# Mutating a minibinder against an exonuclease domain-containing protein from Hyphomicrobiales

Target sequence: MAKHAVLDAETTGLNSADGDRIIQISAVEVVDLKITGRTFSTYVNPEGREIKLGSYQVHKISKEMVAHAPLYSEVHPRLMEFIGDGQLVIQNKAFDLGFIRAECARVGIAFHHDAVDTIDLARQRWPGAQVGLDALLRRLQIPSSPKAIEALCREVGLDREIEFVDRSTRHDSTIDCLLTAQVFIALCSASEFDLSASNAVSRKPWPFAHQNLNISPLRLD

Starting binder sequence: DEEEEEFQEVLEEIQEALNLINNNADSPGLLEKVAFIIENSPQKEQIHQYFFQLGGGNPEAFIDLLENLEYLEEEAEEYAEKFQELQQ

The two are predicted to dock like this:
């Protein structure tokens, strides 16, 4: 029995090294490449860290929504219990693992988990292609409409109710976990992959990897 | 005014993310988040025009930039045509 936990986090901003904090963390269980319907989801109190406007536009989580949420130190043991001995699966793992490691370091918790990154799996299959979640959903023909998510939740017997929203309007961490799980399952079912958490593959350099994009103030008419 | 302040705040957040990408060459998921921030900004047209100008008004450089932000080539070509017309 191969057990995985697909994880996604929402944050106050995009830079864990500069003090941004986790404000929501969700996970979805996958066993033998099937979504079981067992989930984990919680808001997390950012301890006064302000939510950046662009990040708010992504997830629509307000300061008031997380003001009374548990602290990360209270969330972490429950998250570890949910994961158990399973392997993490994360779309763009460096982002979420960076945030989890920063939270753990702040409170003195050891965290050594790695993850299978669906981007790495996609790059093995399609070197050079776009690998963002929406690009992968389109390429794998995985429907992501609210009706499609509702149907998936009913089929798997999801263990809690969620609001079914379109990704074009906002990103929801549970919906993104479900969609990432489908991407993971599709990639694993279609070909033989090394499913280890440290799967390293050749990566095509991004065109702007060596360019400092200093955006100067610009008057827009 | 509030609209200009929000534009500058979003642009600064995008700049921070792009600087992180330059310091860590393998951050495609961060590029996707940047694209989503742009698409949900009330000033998305101005942000796209800014990127067009950042590439020197070169439509091929602009299309390449938007494709790196996970835009479809057709979408990027439509924006490039629009901004080329505005340059005249």
């Amino acid at each position: 029995m191969a057990k995985h936990a697909v994880l996604d986090a929402e944050t106050t901003g995009l830079n864990s090294a500069d003090g941004d904090r986790i404000i929501q963390i969700s996970a979805v269980e996958v066993v033998d490449l099937k979504i079981t319907g067992r989930t984990f989801s919680t808001y997390v109190n950012p301890e006064g860290r302000e939510i950046k406007l662009g990040s708010y536009q992504v997830h629509k989580i307000s300061k008031e929504m997380v003001a009374h949420a548990p602290l990360y130190s209270e969330v972490h043991p429950r998250l570890m219990e949910f994961i158990g001995d399973g392997q993490l699966v994360i779309q763009n793992k460096a982002f979420d693992l960076g945030f989890i490691r920063a939270e753990c370091a702040r409170v003195g918790i050891a965290f050594h988990h790695d993850a299978v990154d669906t981007i790495d799996l996609a790059r093995q299959r399609w070197p050079g292609a776009q690998v963002g979640l929406d690009a992968l959903l389109r390429r794998l023909q995985i429907p992501s409409s609210p009706k499609a998510i509702e149907a998936l939740c009913r089929e798997v017997g999801l263990d809690r109710e969620i609001e079914f929203v379109d990704r074009s309007t906002r990103h929801d961490s549970t919906i993104d976990c479900l969609l990432t799980a489908q991407v993971f399952i599709a990639l694993c079912s279609a070909s033989e992959f090394d499913l280890s958490a440290s799967n390293a593959v050749s990566r095509k350099p991004w065109p702007f990897a060596h360019q400092n994009l200093n955006i100067s103030p610009l008057r827009l008419d | 005014d509030e609209e200009e302040e929000e534009f500058q705040e979003v642009l600064e957040e995008i700049q921070e993310a792009l600087n992180l990408i330059n310091n860590n060459a393998d951050s495609p998921g961060l590029l996707e988040k940047v694209a989503f921030i742009i698409e949900n900004s009330p000033q998305k047209e101005q942000i796209h025009q800014y990127f067009f100008q950042l590439g020197g008004g070169n439509p091929e450089a602009f299309i390449d930039l938007l494709e790196n932000l996970e835009y479809l080539e057709e979408e990027a070509e439509e924006y490039a045509e629009k901004f080329q017309e505005l340059q005249q």

Every structure and every effect on binding described here is computed rather than measured.

## Round 1

Which direction does predicted binding move with the binder mutations K33V and Q53G?

Sharply downward, so the starting sequence remains the working design. In binder helix 2, K33 lies against target L14 and F95, while Q53 in helix 3 has no consistent partner. The variant cannot be placed reliably on the target. Valine may be too short to replace lysine's long hydrocarbon stem, and glycine may loosen helix 3, but the two effects cannot be separated.

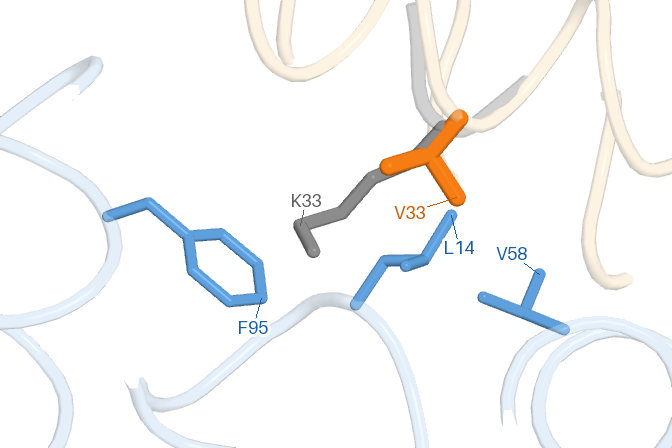
K33V near target L14, V58 and F95, with the old side chain gray, the new one orange and target residues blue. Throughout, dashed lines are the polar contacts of just the one model drawn; the discussion ignores those that don't recur across predictions.

## Round 2

Do E6G and Y71R leave the predicted affinity intact?

No, it drops steeply, and neither is kept. E6 in binder helix 1 rests on target L53, and the binder's loop residue Y71 makes a backbone hydrogen bond to target Q130. No dependable pose emerges afterward. Glycine removes the side chain that meets L53, and arginine may be repelled by target R138 nearby, so either could contribute.

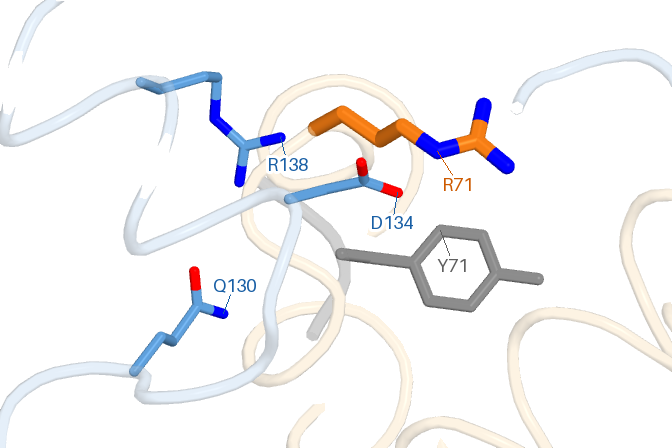
Y71R laid onto the earlier pose, beside target Q130, D134 and R138.

## Round 3

Do N19Q and N40H bring about stronger binding than that of the working design?

Yes, stronger binding is predicted, and both are carried forward. The two asparagines only graze the target. Q19 in binder helix 1 now reaches target I215, while H40 in helix 2 sits against target Q57 and V58 and hydrogen bonds to the backbone of R167 and S168. Larger polar side chains seem to bridge gaps that asparagine leaves open, though neither mutation can be credited alone.

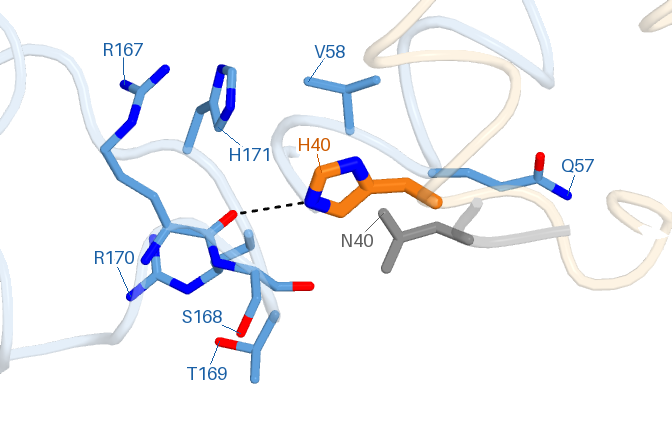
N40H among target Q57, V58, R167, S168 and H171.

## Round 4

In short, what is the expected effect of E16W and L54W on binding?

They are expected to diminish it greatly, and both are discarded. E16 in binder helix 1 hydrogen bonds to target N15 and forms a salt bridge with K52, while L54 in helix 3 just brushes target F208. The variant has no trustworthy placement. Tryptophan cannot supply the salt bridge, and its bulk may be hard to fit at either site.

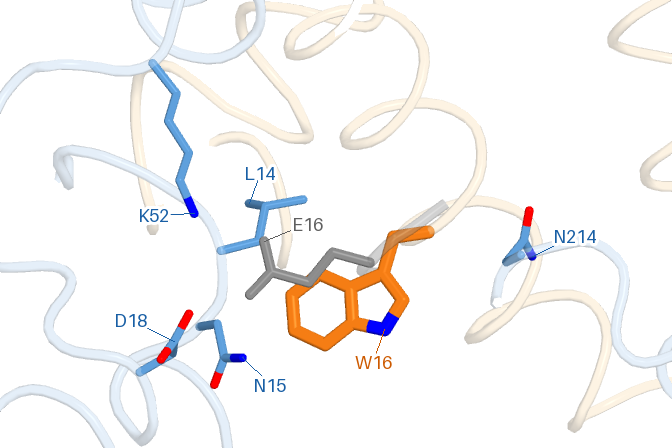
E16W overlaid on the earlier pose, near target N15, D18 and K52.

## Round 5

Does E70T favor or disfavor binding to the target?

It disfavors predicted binding, so E70 stays. This binder loop glutamate lies against target Q130 and G132, hydrogen bonds to the backbone of V131 and G132, and pairs with R203. Threonine, shorter and uncharged, only skims Q130. The pose shifts, and binder E67 and Y71 lose their backbone hydrogen bonds to Q130, suggesting that E70 helps anchor the surrounding stretch.

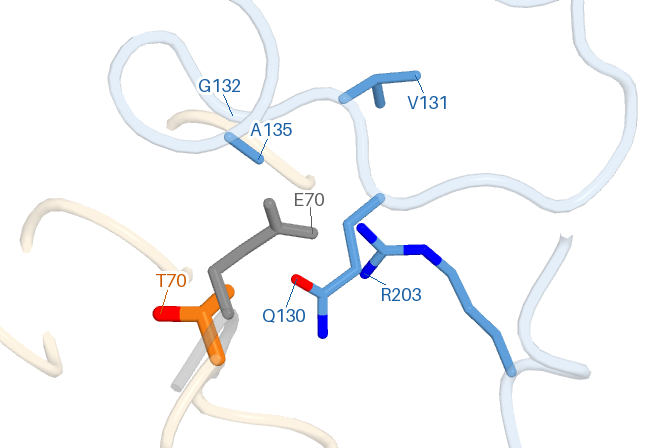
E70T beside target Q130, V131, G132 and R203.

## Round 6

What is the expected binding outcome of E16M?

Probably much weaker binding, and the working design is unchanged. Methionine removes a negative charge close to target D18 and D20, which might seem helpful, but it also gives up the carboxylate that engages target N15 and K52. With no reliable pose for the variant, the inference is that those polar attractions outweigh the nearby repulsion.

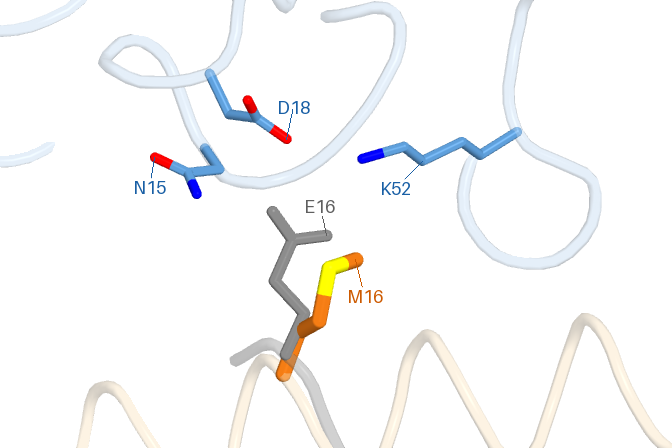
E16M laid onto the earlier pose, with target N15, D18 and K52.

## Round 7

Which way does predicted binding move with P28L and K33M?

Far downward, and both are dropped. In binder helix 2, P28 nestles against target I119 and V131, and K33 against target L14 and F95. Both replacements are hydrophobic, yet the variant finds no convincing pose. Proline's compact ring may suit the start of this helix, or lysine's charge may matter, but the pair leaves this unresolved.

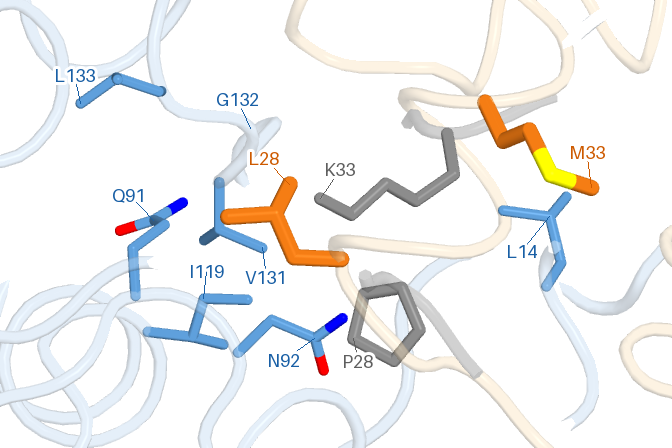
P28L and K33M overlaid on the earlier pose, near target L14, N92, I119 and V131.

## Round 8

Does the computed affinity survive Q8N and E16M intact?

No, it falls heavily, and neither is adopted. Q8 in binder helix 1 has only a glancing contact with target R219, whereas E16 holds target N15 and K52. The variant's position is uncertain. E16M alone already produces a large predicted loss, so it is a sufficient explanation, and Q8N does not rescue it.

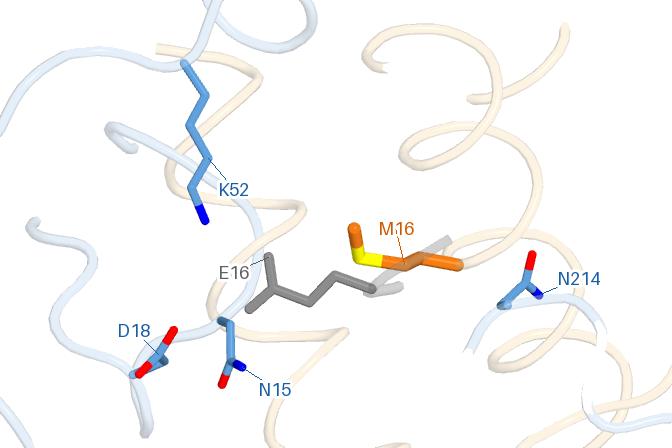
E16M placed on the earlier pose, beside target N15, D18, K52 and N214.

## Round 9

Do L18V and G29S give stronger binding than the working design?

No, predicted binding weakens greatly, and both are set aside. In binder helix 1, V18 keeps leucine's contact with target W206 and adds L213. In helix 2, S29 settles against target N92, which glycine scarcely reaches. The pose shifts, bringing binder Q15 against target L213 too. These added contacts do not explain the loss.

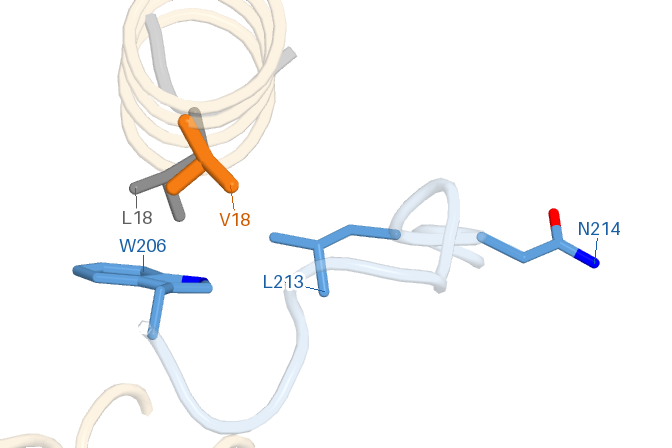
L18V next to target W206, L213 and N214.

## Round 10

Briefly, what effect are E32A and E70Q expected to have on binding?

They are expected to diminish it severely, so both glutamates stay. E32 in binder helix 2 lies on target G132 and L133 and hydrogen bonds to the L133 backbone, next to the segment held by binder E70. The variant yields no credible pose. Alanine loses side-chain hydrogen bonding and glutamine cannot form the salt bridge with target R203, so two neighboring anchors may weaken together.

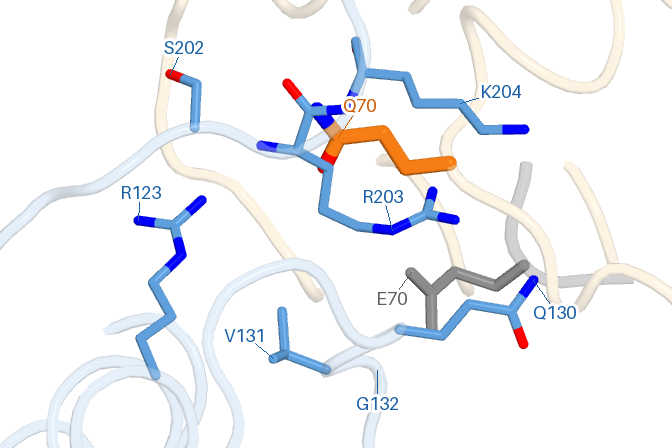
E70Q laid onto the earlier pose, near target Q130, V131, G132 and R203.

## Round 11

Is F36I favorable or unfavorable for binding to the target?

It is predicted to be favorable, and it joins the working design. In binder helix 2, isoleucine meets target V58 and H171 just as phenylalanine does. The pose shifts, however: binder F7 gains contact with target P217, binder E9 with target L53, and binder E32 hydrogen bonds to target Q91. Removing the bulky ring plausibly lets the binder seat better elsewhere.

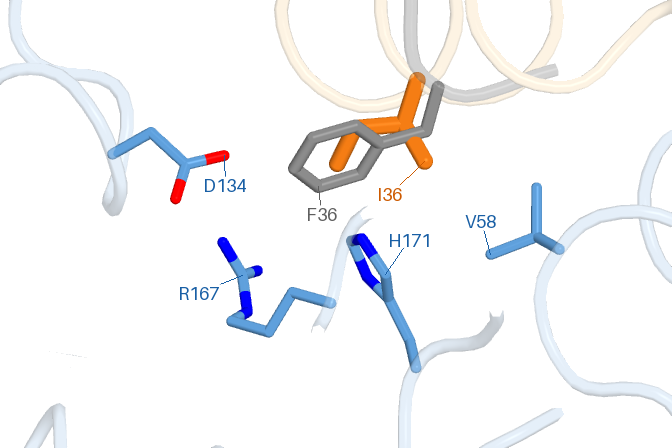
F36I among target V58, D134, R167 and H171.

## Round 12

What binding outcome is expected from L20M and A61K?

Probably improved binding, and both are carried forward. M20 in binder helix 1 keeps leucine's contact with target N15. In helix 4, A61 has no regular partner, and lysine only lightly touches target P207 and Q211. Binder D64 gains contact with target K204, while binder Y50 loses its packing against target L213. These small changes do not clearly explain the gain or assign it to either mutation.

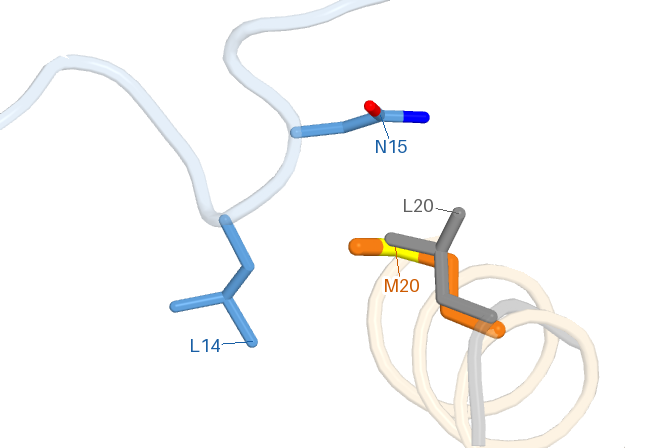
L20M beside target L14 and N15.

## Round 13

In which direction do E9Y and Y50T move predicted binding?

Steeply downward, and neither is retained. Position 9 in binder helix 1 touches target L53 with either side chain. Y50 in helix 3 hydrogen bonds to the backbone of target L213 and rests on I215 and P217, whereas threonine makes no lasting contact. Contacts with target Q91, K204 and Q130 also disappear elsewhere. Losing tyrosine's reach is the likelier cause, although it is not tested alone.

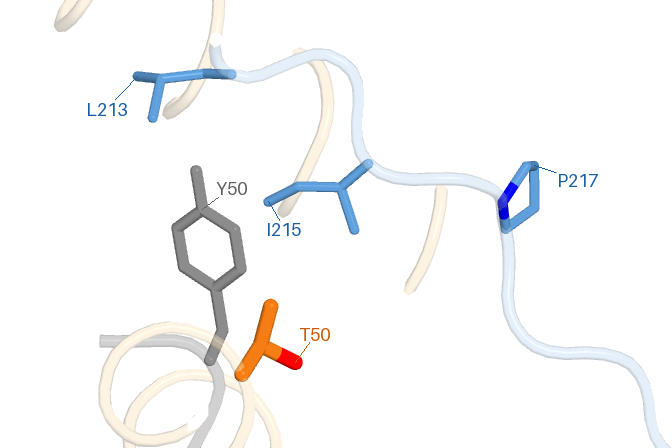
Y50T near target L213, I215 and P217.

## Round 14

Do M20I and N68Q leave the modelled affinity intact?

Yes, it is about the same, and the working design keeps M20 and N68. Isoleucine still meets target N15. In binder helix 4, glutamine trades asparagine's packing on target W206 for faint contacts along K204 to P207. Binder D64 loses target K204, and binder E16 comes near the like-charged target D20. These changes appear tolerable, unless opposing effects cancel.

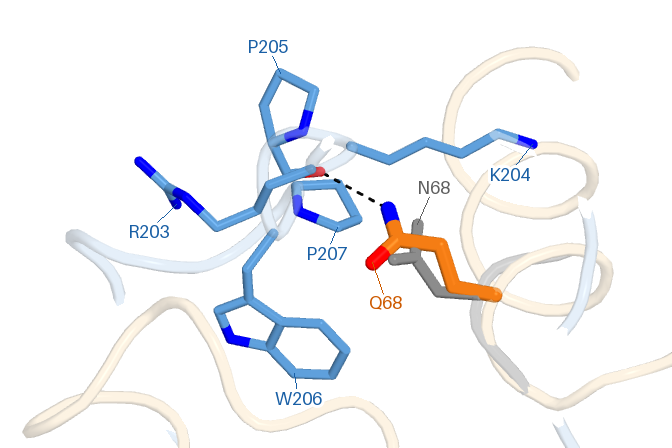
N68Q alongside target K204, P205, W206 and P207.

## Round 15

Does L54F bring about stronger binding than that of the working design?

No, predicted binding is far weaker, and L54 stays. In the working design, this helix 3 leucine sits among target F208, L213 and I215. Phenylalanine instead meets target L218 in a shifted pose. Binder Q15 and E32 lose their hydrogen bonds to target L213 and Q91, and binder L18 leaves target W206. The ring is probably the wrong size or shape for this hydrophobic patch.

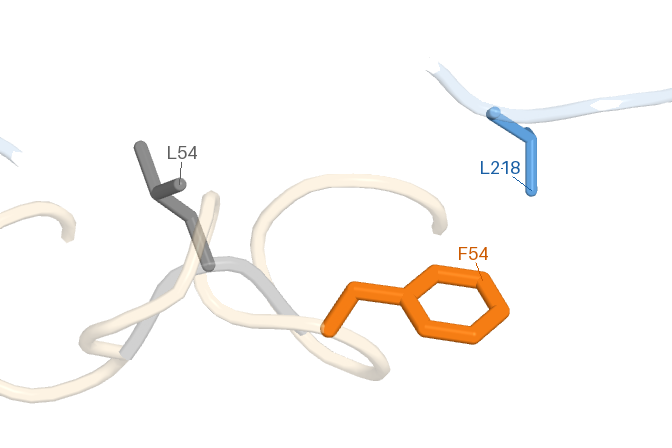
L54F near target L218, with the old binder laid onto the new pose.

## Round 16

How is L31I expected to affect binding?

It is expected to diminish binding and is not kept. L31 in binder helix 2 leans on target W206, whereas isoleucine merely grazes target R203. Binder L69 picks up W206 and binder E70 gains a backbone hydrogen bond to target Q130, but binder V10 loses target G54. Isoleucine matches leucine in size but branches closer to the backbone, so shape seems to matter here.

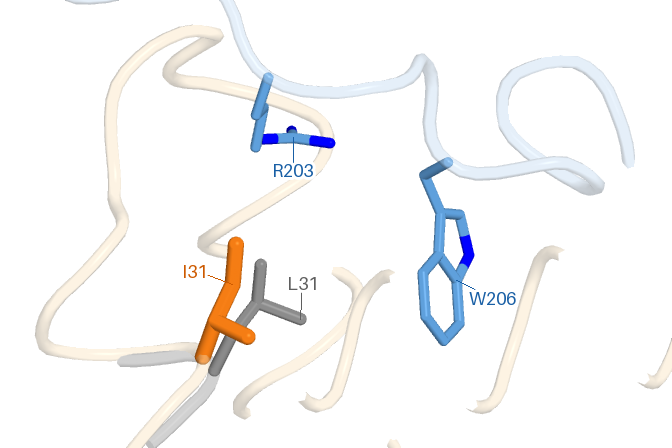
L31I beside target R203 and W206.

## Round 17

Do I36Q and E70K favor or disfavor binding?

They disfavor it in the prediction, and both are rejected. Binder Q36 keeps the contacts with target V58 and H171. K70 loses glutamate's hydrogen bond to the target G132 backbone and hardly reaches Q130, while contacts with target G54 and Q91 lapse elsewhere. The charge reversal is a plausible cause, consistent with the loss from E70T, but polar glutamine may also contribute.

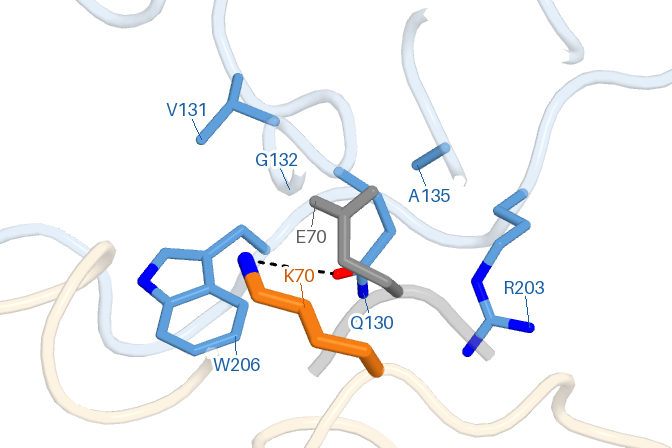
E70K near target Q130, G132, R203 and W206.

## Round 18

What is the expected binding outcome of I36A?

Probably about unchanged binding, and I36 stays. Alanine still touches target V58 but no longer H171. Binder H40 exchanges target H171 for Q57, and binder V10 loses target G54. Together with F36I, this suggests that avoiding excess bulk matters more here than filling the space.

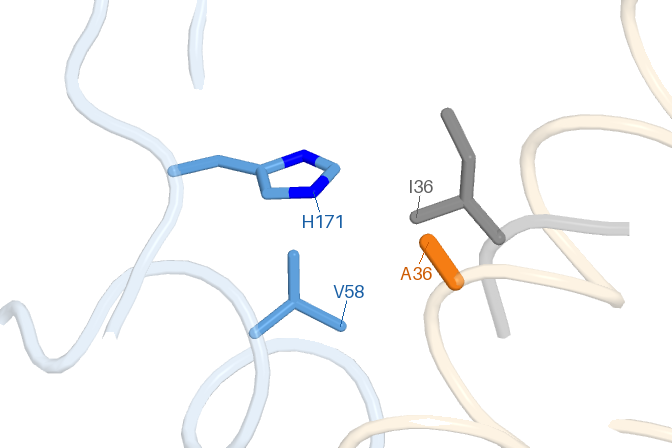
I36A beside target V58 and H171.

## The final design

The best design is the one from round 12, carrying N19Q, L20M, F36I, N40H and A61K. Its predicted binding is far better than that of the start, and its interface is modelled with confidence.

Final binder sequence: DEEEEEFQEVLEEIQEALQMINNNADSPGLLEKVAIIIEHSPQKEQIHQYFFQLGGGNPEKFIDLLENLEYLEEEAEEYAEKFQELQQ

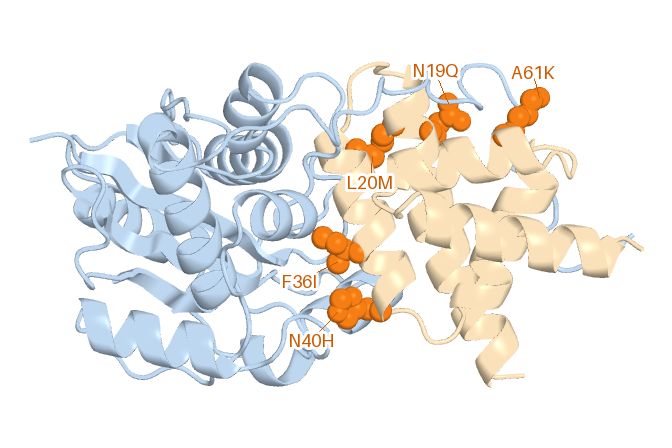
The whole final complex, with the target pale blue, the binder pale orange and side chains that differ from the start as orange spheres.

## What this target wants from a binder

The predictions favor glutamate at binder positions 16 and 70, each supported by a single mutation. E16 engages target N15 and K52, and E70 holds the target loop around Q130 and G132.

They also favor closely fitting hydrophobic side chains: leucine at binder position 31 against target W206, and leucine at 54 against target F208, L213 and I215. Even similar replacements fare worse. Binder P28, E32, K33 and Y50 look worth preserving too, though that evidence comes only from paired mutations.

Near target V58 and H171, the predictions prefer isoleucine or alanine to phenylalanine at binder position 36. Histidine at 40, introduced together with Q19, reaches the same patch and bonds to the target backbone. Binder position 20 appears more permissive.

The changes to avoid, on these predictions, are removing the anchoring carboxylates, placing an aromatic ring at 54 or isoleucine at 31, and probably shortening Y50.